# Redesigning a minibinder against isopentenyl-diphosphate Delta-isomerase

The starting design was a 63-residue minibinder that laid two helices against the enzyme isopentenyl-diphosphate Delta-isomerase. All structures and binding outcomes here were computed rather than measured.

Target sequence: MKKKSDLLILVDEKDNILGYETKEKCHEGSGLLHRAFSIFIFNDKDELFIQKRSKAKLLWPRYWSNTCCSHPRIGESYIHGANRRLVEECGFETELKYLSKFHYSADYYSHGSENEICTIFSGKYNGDVQINPLEMEDFKWINLGVLHDQVKSSPGIFTPWFKLELNILNNL

Starting binder: MSIIMYLKEQIDDFRQEVELFYEALEKGDYELADIILEGLEDLSEFMYKMLKKLIKKIEEEER

The two are predicted to dock like this:
Amino acid sequence: MKKKSDLLILVDEKDNILGYETKEKCHEGSGLLHRAFSIFIFNDKDELFIQKRSKAKLLWPRYWSNTCCSHPRIGESYIHGANRRLVEECGFETELKYLSKFHYSADYYSHGSENEICTIFSGKYNGDVQINPLEMEDFKWINLGVLHDQVKSSPGIFTPWFKLELNILNNL
Amino acid sequence: MSIIMYLKEQIDDFRQEVELFYEALEKGDYELADIILEGLEDLSEFMYKMLKKLIKKIEEEER
Repeated sequence: MKKKSDLLILVDEKDNILGYETKEKCHEGSGLLHRAFSIFIFNDKDELFIQKRSKAKLLWPRYWSNTCCSHPRIGESYIHGANRRLVEECGFETELKYLSKFHYSADYYSHGSENEICTIFSGKYNGDVQINPLEMEDFKWINLGVLHDQVKSSPGIFTPWFKLELNILNNL
Repeated sequence: MSIIMYLKEQIDDFRQEVELFYEALEKGDYELADIILEGLEDLSEFMYKMLKKLIKKIEEEER
């Protein structure tokens, strides 16, 4: 029997809960559709906190991405899981606001895939950040205009979901 | 999204996971049932905290 912390929430395309499965199995092959979240944290200068994923990550290591993304586990709602991971990866808490939800899938060569119903949250924070080096190797606060220019000129250094999420946010 | 919308979404999740708990019991998968029940307890606790926060906010705003 797998431990509760190992189980992700399987869903259909309408986000109805179908069951549970391990993180490893959810990301094998073309991926099992499961719940995920992405968090976008802004400071008072309206700069976005972006992270550079740790070299230890199996999927998209060392790519630049949103502030924090992960998965609710069995027993967590989207907002509960988002609150937990923000503390675990970035070392702070802040009020999170729902922005959008979308279906996302992508393959990372032969190493695995993401196949997710993803809920996007945003929040504001101006204090110190204590990153978890197992999760990210670098971070920065970046002006959105500068970020959009970098995504246009160097799209290959950003995770595929981050680029999609930026388009979603720009059309809000 | 308001606290109420978050609560409603969590209530919908709770109902669906209760059904999965019931199915696990019917199949005799008591280890899975135990894990699901622990998850329902966590979800319930989180919803409770959210509702108490909302009630406190409303009480402070009423005069």

On the binder's first helix, Tyr6 nestled against target Ile79, Tyr98 and Phe121, and Asp13 formed a salt bridge with target Arg35. Binder Gln16, Glu17 and Leu20 followed the target stretch from Ile17 to Tyr20. On the second helix, Ile35 and Asp42 met target Lys4, while Phe46 rested on target Ile79 and His80.

1. Met1→Trp, Asp13→Gln and Gln16→Ile left predicted affinity about the same. Binder Trp1 lost methionine's contact with target Tyr98, and Ile16 traded a hydrogen bond to target Ile17 for packing. Binder Gln13 replaced the salt bridge with hydrogen bonds to target Arg35 and the Glu76 backbone, perhaps offsetting the losses. The starting design remained the parent sequence.

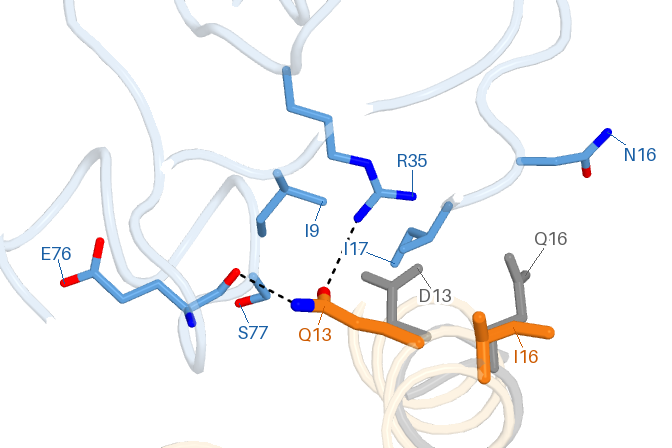
Asp13→Gln and Gln16→Ile near target Ile17, Arg35 and Glu76, with old side chains gray, new ones orange and target residues blue. Each close-up shows one of several predicted models, with close polar atoms joined by dashes; the text counts only contacts that most of the models share.

2. Gln10→Ala and Leu43→Gly made the modelled interaction stronger, and this mutant became the parent sequence. Binder Ala10 gave up a hydrogen bond to target Ser77, but binder Glu17 gained one to the backbone of target Gly75. Smaller side chains may have let the helices settle against this loop, though neither swap was tested alone.

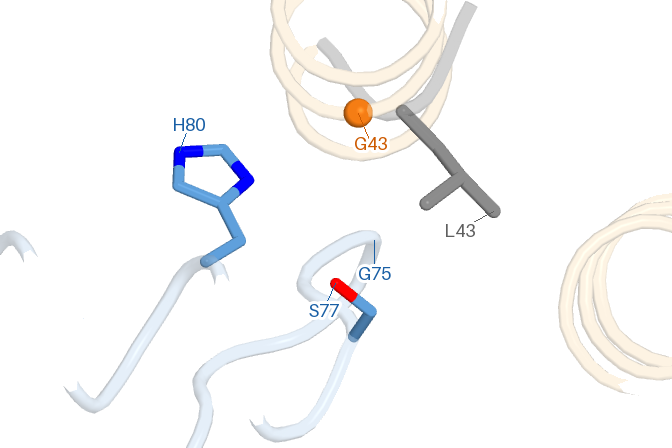
Leu43→Gly beside target Gly75, Ser77 and His80.

3. With Leu32→Ile and Phe46→Leu, predicted affinity decreased sharply. Binder position 32 stayed marginal to the interface, while Leu46 merely grazed target Ser77. Losing the aromatic ring's fit against target Ile79 and His80 was a plausible cause.

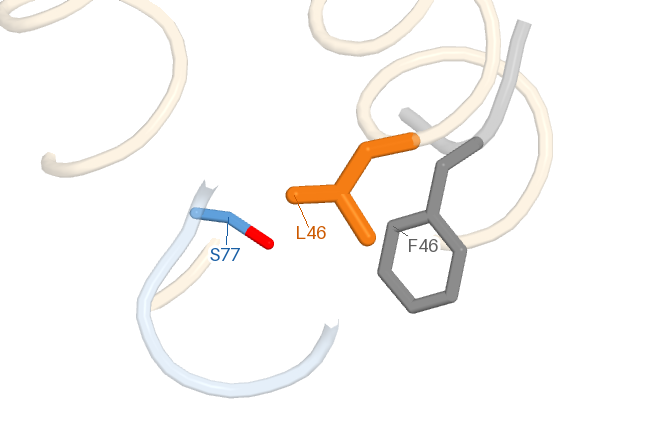
Phe46→Leu near target Ser77, with the old binder laid onto the new pose.

4. The Gly39→Ala and Phe46→Ala mutant was expected to be a much weaker binder. The new methyl at binder position 39 reached target Ile74, but Ala46 left target Ile79 and hardly met His80. Either crowding at the first site or lost packing at the second could have been responsible.

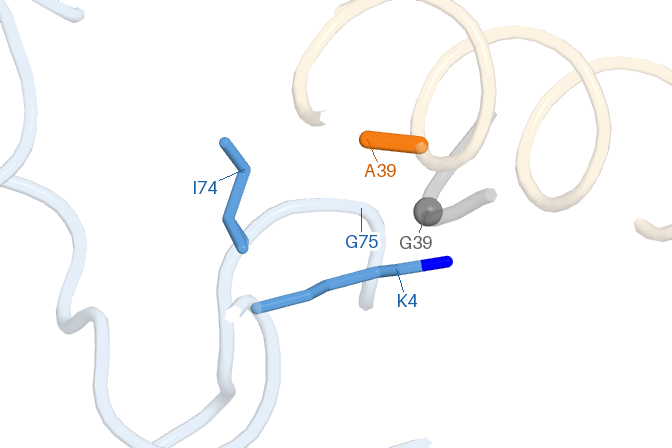
Gly39→Ala beside target Lys4, Ile74 and Gly75.

5. Gln16→Ala and Leu40→Phe weakened the modelled interaction. Alanine could not supply glutamine's hydrogen bond to the backbone of target Ile17, and binder Phe40 found no lasting partner in return.

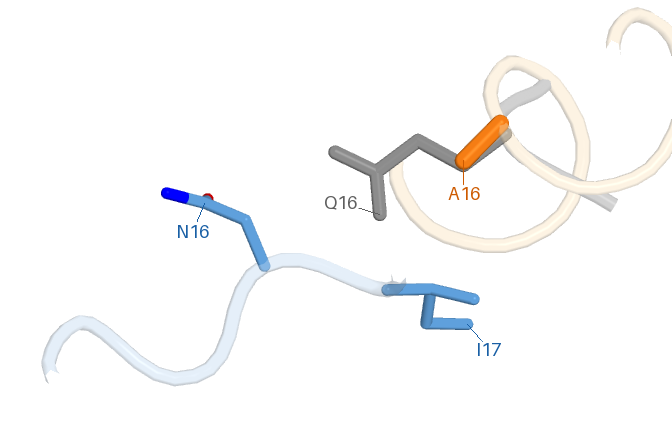
Gln16→Ala next to target Asn16 and Ile17.

6. After Glu31→Trp and Ile36→Trp, predicted affinity decreased. Binder Trp31 only brushed target Met1, while Trp36 added target Gly19 to its position's contacts with Tyr20 and Ile74. Binder Glu17 lost its hydrogen bond and packing with target Tyr20, suggesting that the added bulk disturbed a neighboring interaction.

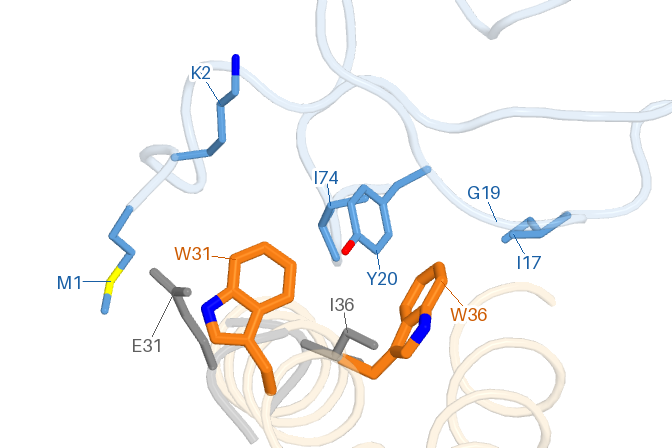
Ile36→Trp and Glu31→Trp with target Met1, Gly19, Tyr20 and Ile74.

7. Glu17→Lys and Leu32→Asp made the modelled interaction far weaker, with no reliable placement of the binder. Glutamate had hydrogen-bonded to target Tyr20 and Gly75, and lysine's side chain cannot accept such bonds. Aspartate also brought charge to a site that had lain near target Leu7, so either swap may have hurt.

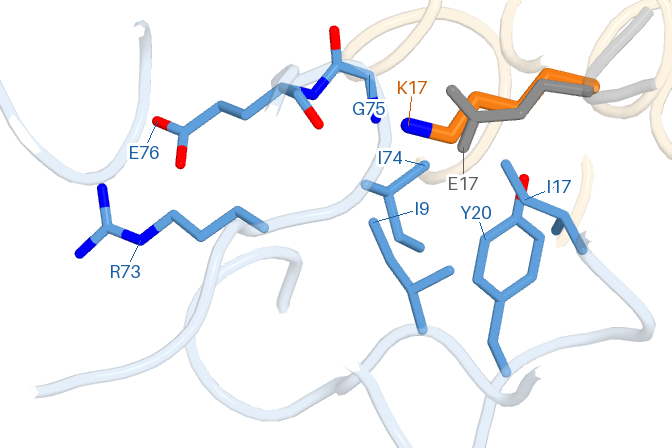
Glu17→Lys laid onto the earlier design's pose, near target Ile17, Tyr20 and Gly75.

8. Gly39→Trp alone caused a large decrease in predicted affinity, and the binder's position became uncertain. Glycine had sat just within reach of target Lys4, Ile74 and Gly75, where there was probably no room for an indole ring.

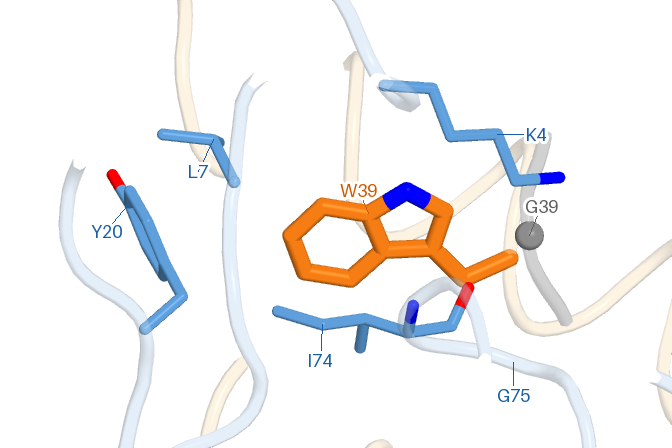
Gly39→Trp with target Lys4, Tyr20, Ile74 and Gly75.

9. Pairing Gly39→Gln with Phe46→Gln gave a mutant expected to bind far more weakly. No dependable arrangement emerged to explain it. Judging from the parent sequence, one swap added bulk beside target Ile74 and Gly75, and the other took a hydrophobic partner from target Ile79.

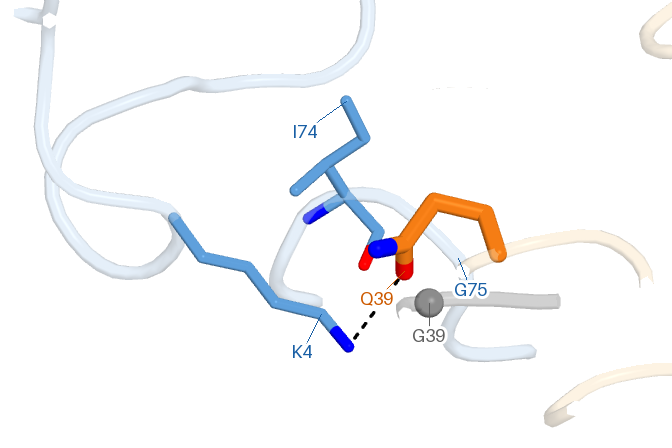
Gly39→Gln near target Lys4, Ile74 and Gly75.

10. Glu31→Met increased predicted affinity and joined the parent sequence. Glutamate had leaned on target Met1, whereas methionine made no persistent contact. Far from the swap, binder Tyr6 recovered its contact with target Phe121 and its hydrogen bond to the target's Leu96 backbone. The local contacts did not explain the gain.

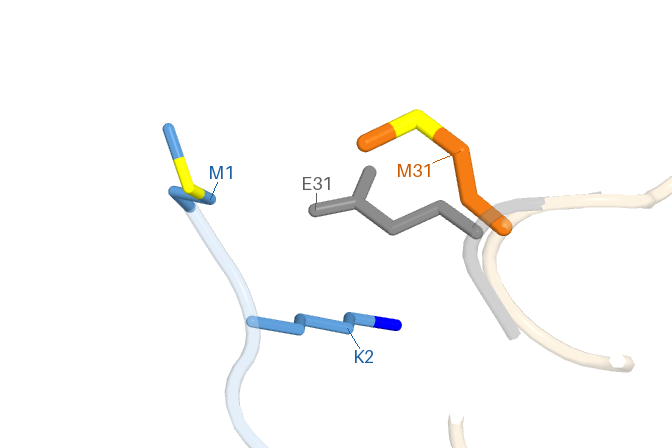
Glu31→Met near target Met1 and Lys2.

11. With Asp13→Phe, Gly39→Val and Gly43→Asn, the modelled interaction got much weaker, and the binder could not be placed with confidence. The swaps removed the charge that paired with target Arg35 and enlarged both glycines near target Gly75. Their effects could not be separated.

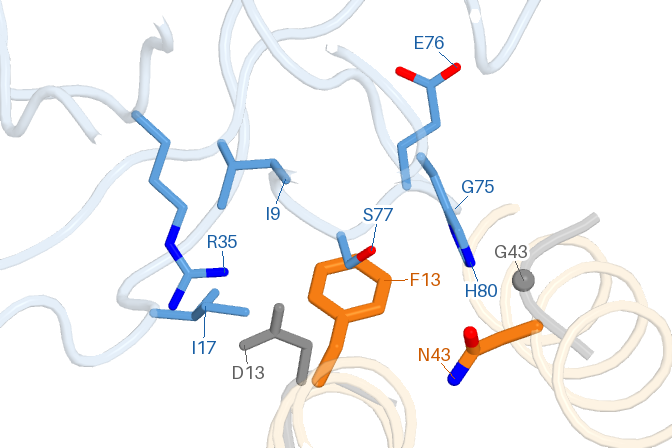
Asp13→Phe and Gly43→Asn with target Ile17, Arg35, Gly75 and His80.

12. Ile35→Leu made little difference to predicted affinity and was not kept. Leucine preserved the packing against target Lys2 and Lys4 and added Lys3. Either isomer seemed to suit the hydrocarbon stems of these lysines.

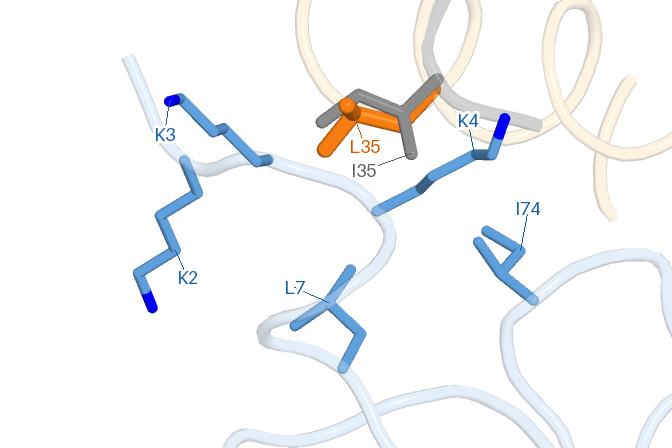
Ile35→Leu beside target Lys2, Lys3 and Lys4.

13. The mutant carrying Ile35→Leu, Glu38→Asp and Glu62→Ser was expected to be a weaker binder. Its Asp38 gained a salt bridge to target Lys2, but its Leu35 slipped off the lysines, and position 62 remained out of contact. Binder Tyr6 also lost target Ile79 and its hydrogen bonds to the Leu96 and Tyr98 backbones, losses that may have outweighed the new charge pair.

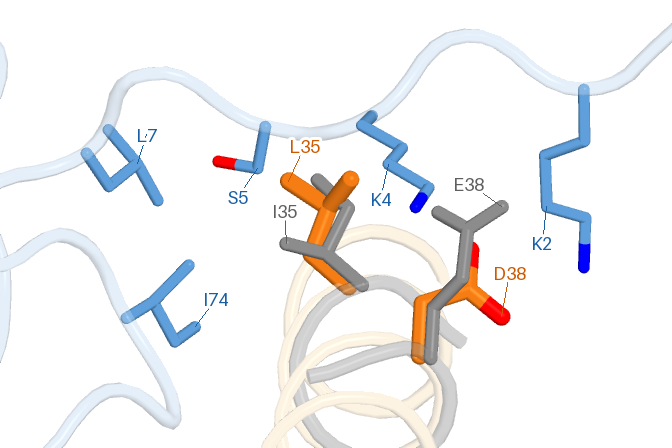
Ile35→Leu and Glu38→Asp near target Lys2, Lys4, Leu7 and Ile74.

14. Glu9→Leu, Asp13→Ile and Glu17→Phe lowered predicted affinity. The binder docked differently, with the formerly unengaged position 9 on target Val87 and Glu88, and both Ile13 and Phe17 on target Leu134 and Glu135. Replacing acids with greasy side chains removed the polar links to target Arg35, Tyr20 and Gly75, which had probably helped specify the original site.

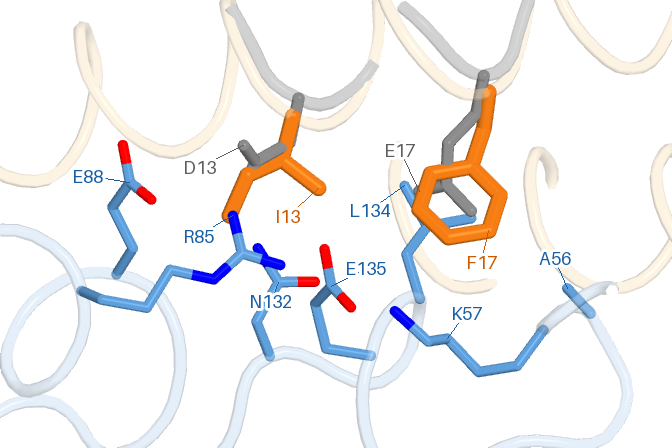
Glu17→Phe and Asp13→Ile near target Glu88, Leu134 and Glu135, with the old binder laid onto the new pose.

15. Leu20→His and Ile35→Trp greatly weakened the modelled interaction. Binder His20 lost target Gly19 but hydrogen-bonded to the Ile17 backbone, while binder Trp35 exchanged target Lys2 for Leu7. Further away, binder Tyr6 let go of target Leu96 and Tyr98, so accommodating the new rings may have shifted the first helix.

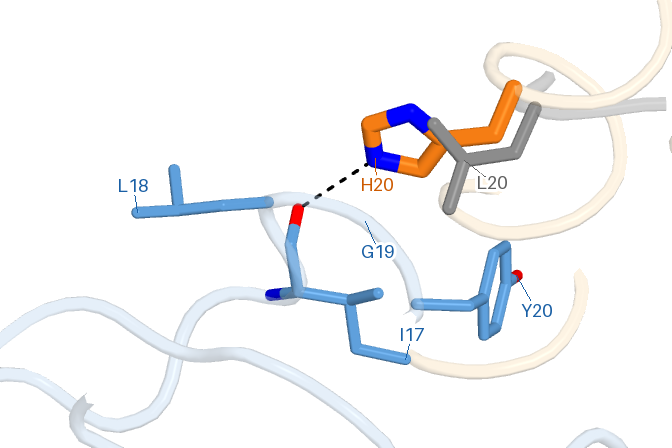
Leu20→His along target Ile17, Leu18, Gly19 and Tyr20.

16. Ser2→Gln, Asp42→Glu and Met50→Leu strengthened the modelled interaction, and all three entered the parent sequence. Where serine had only skimmed target Glu95, the longer glutamine lay against target Lys97 and Tyr98 and hydrogen-bonded to the latter's backbone. Binder Glu42 kept the salt bridge to target Lys4 despite approaching the like-charged Glu76, and binder position 50 stayed off the interface. The glutamine offered the clearest explanation, but was never tested alone.

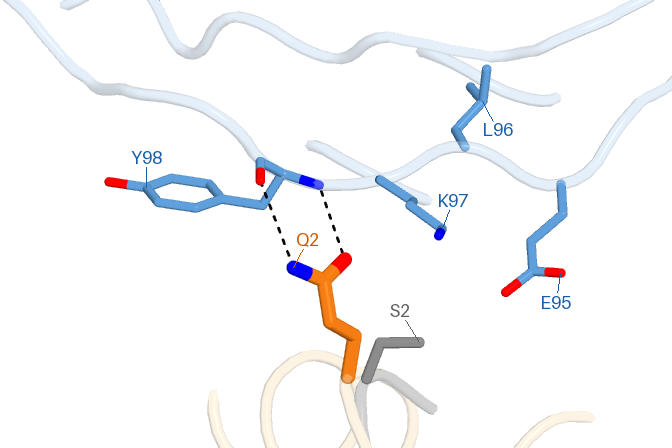
Ser2→Gln beside target Glu95, Leu96, Lys97 and Tyr98.

17. Following Leu32→Val, Glu42→Tyr and Phe46→Ser, predicted affinity fell steeply. Binder Val32 lost its faint contacts, and Tyr42 touched target Gly75 instead of pairing with Lys4. Binder Ser46 no longer covered target Ile79 and His80. Losing both a salt bridge and aromatic packing was the likely cost.

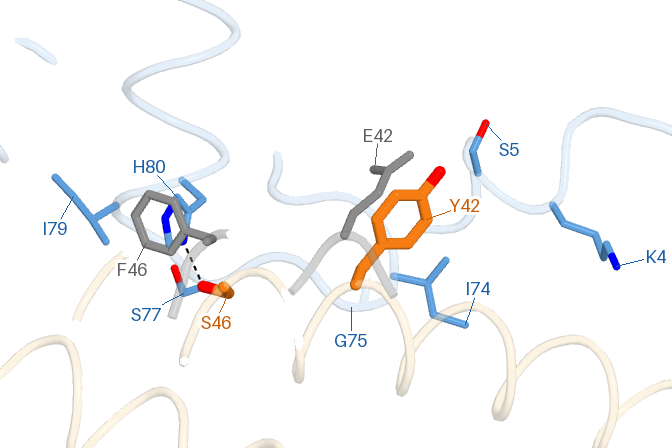
Phe46→Ser and Glu42→Tyr with target Lys4, Gly75, Ile79 and His80.

The best design was mutant 16, expected to be a much stronger binder than the start. It carried Ser2→Gln, Gln10→Ala, Glu31→Met, Asp42→Glu, Leu43→Gly and Met50→Leu, and its interface was confidently predicted.

Final binder: MQIIMYLKEAIDDFRQEVELFYEALEKGDYMLADIILEGLEEGSEFMYKLLKKLIKKIEEEER

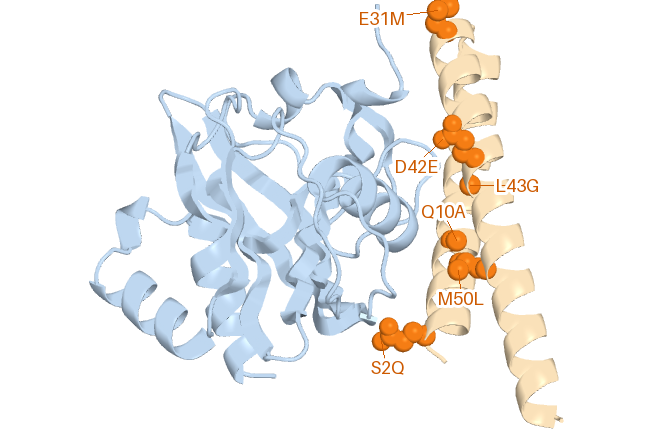
The final complex, with the target pale blue, the binder pale orange and side chains that differ from the start as orange spheres.

For this target, the predictions favored an aromatic residue on each helix: binder Tyr6 against target Ile79, Tyr98 and Phe121, and binder Phe46 against target Ile79 and His80. They also favored acids at binder positions 13, 17 and 42, facing target Arg35, Tyr20 and Lys4 respectively. Glutamines at binder positions 2 and 16 supplied hydrogen bonds to the target backbone, and medium-sized aliphatic residues at 20, 35 and 36 completed the packing. Methionine was preferred to glutamate at binder position 31, for reasons that remained unclear.

Beside the target loop around Gly75 and Ser77, the predictions favored small binder residues, with alanine at 10 and glycine at 39 and 43. They argued against enlarging Gly39, replacing Phe46, stripping the first helix of its interface acids, or putting tryptophan at 35 or 36. Of these warnings, only Gly39→Trp was tested as a lone swap, and the rest were inferred from combinations.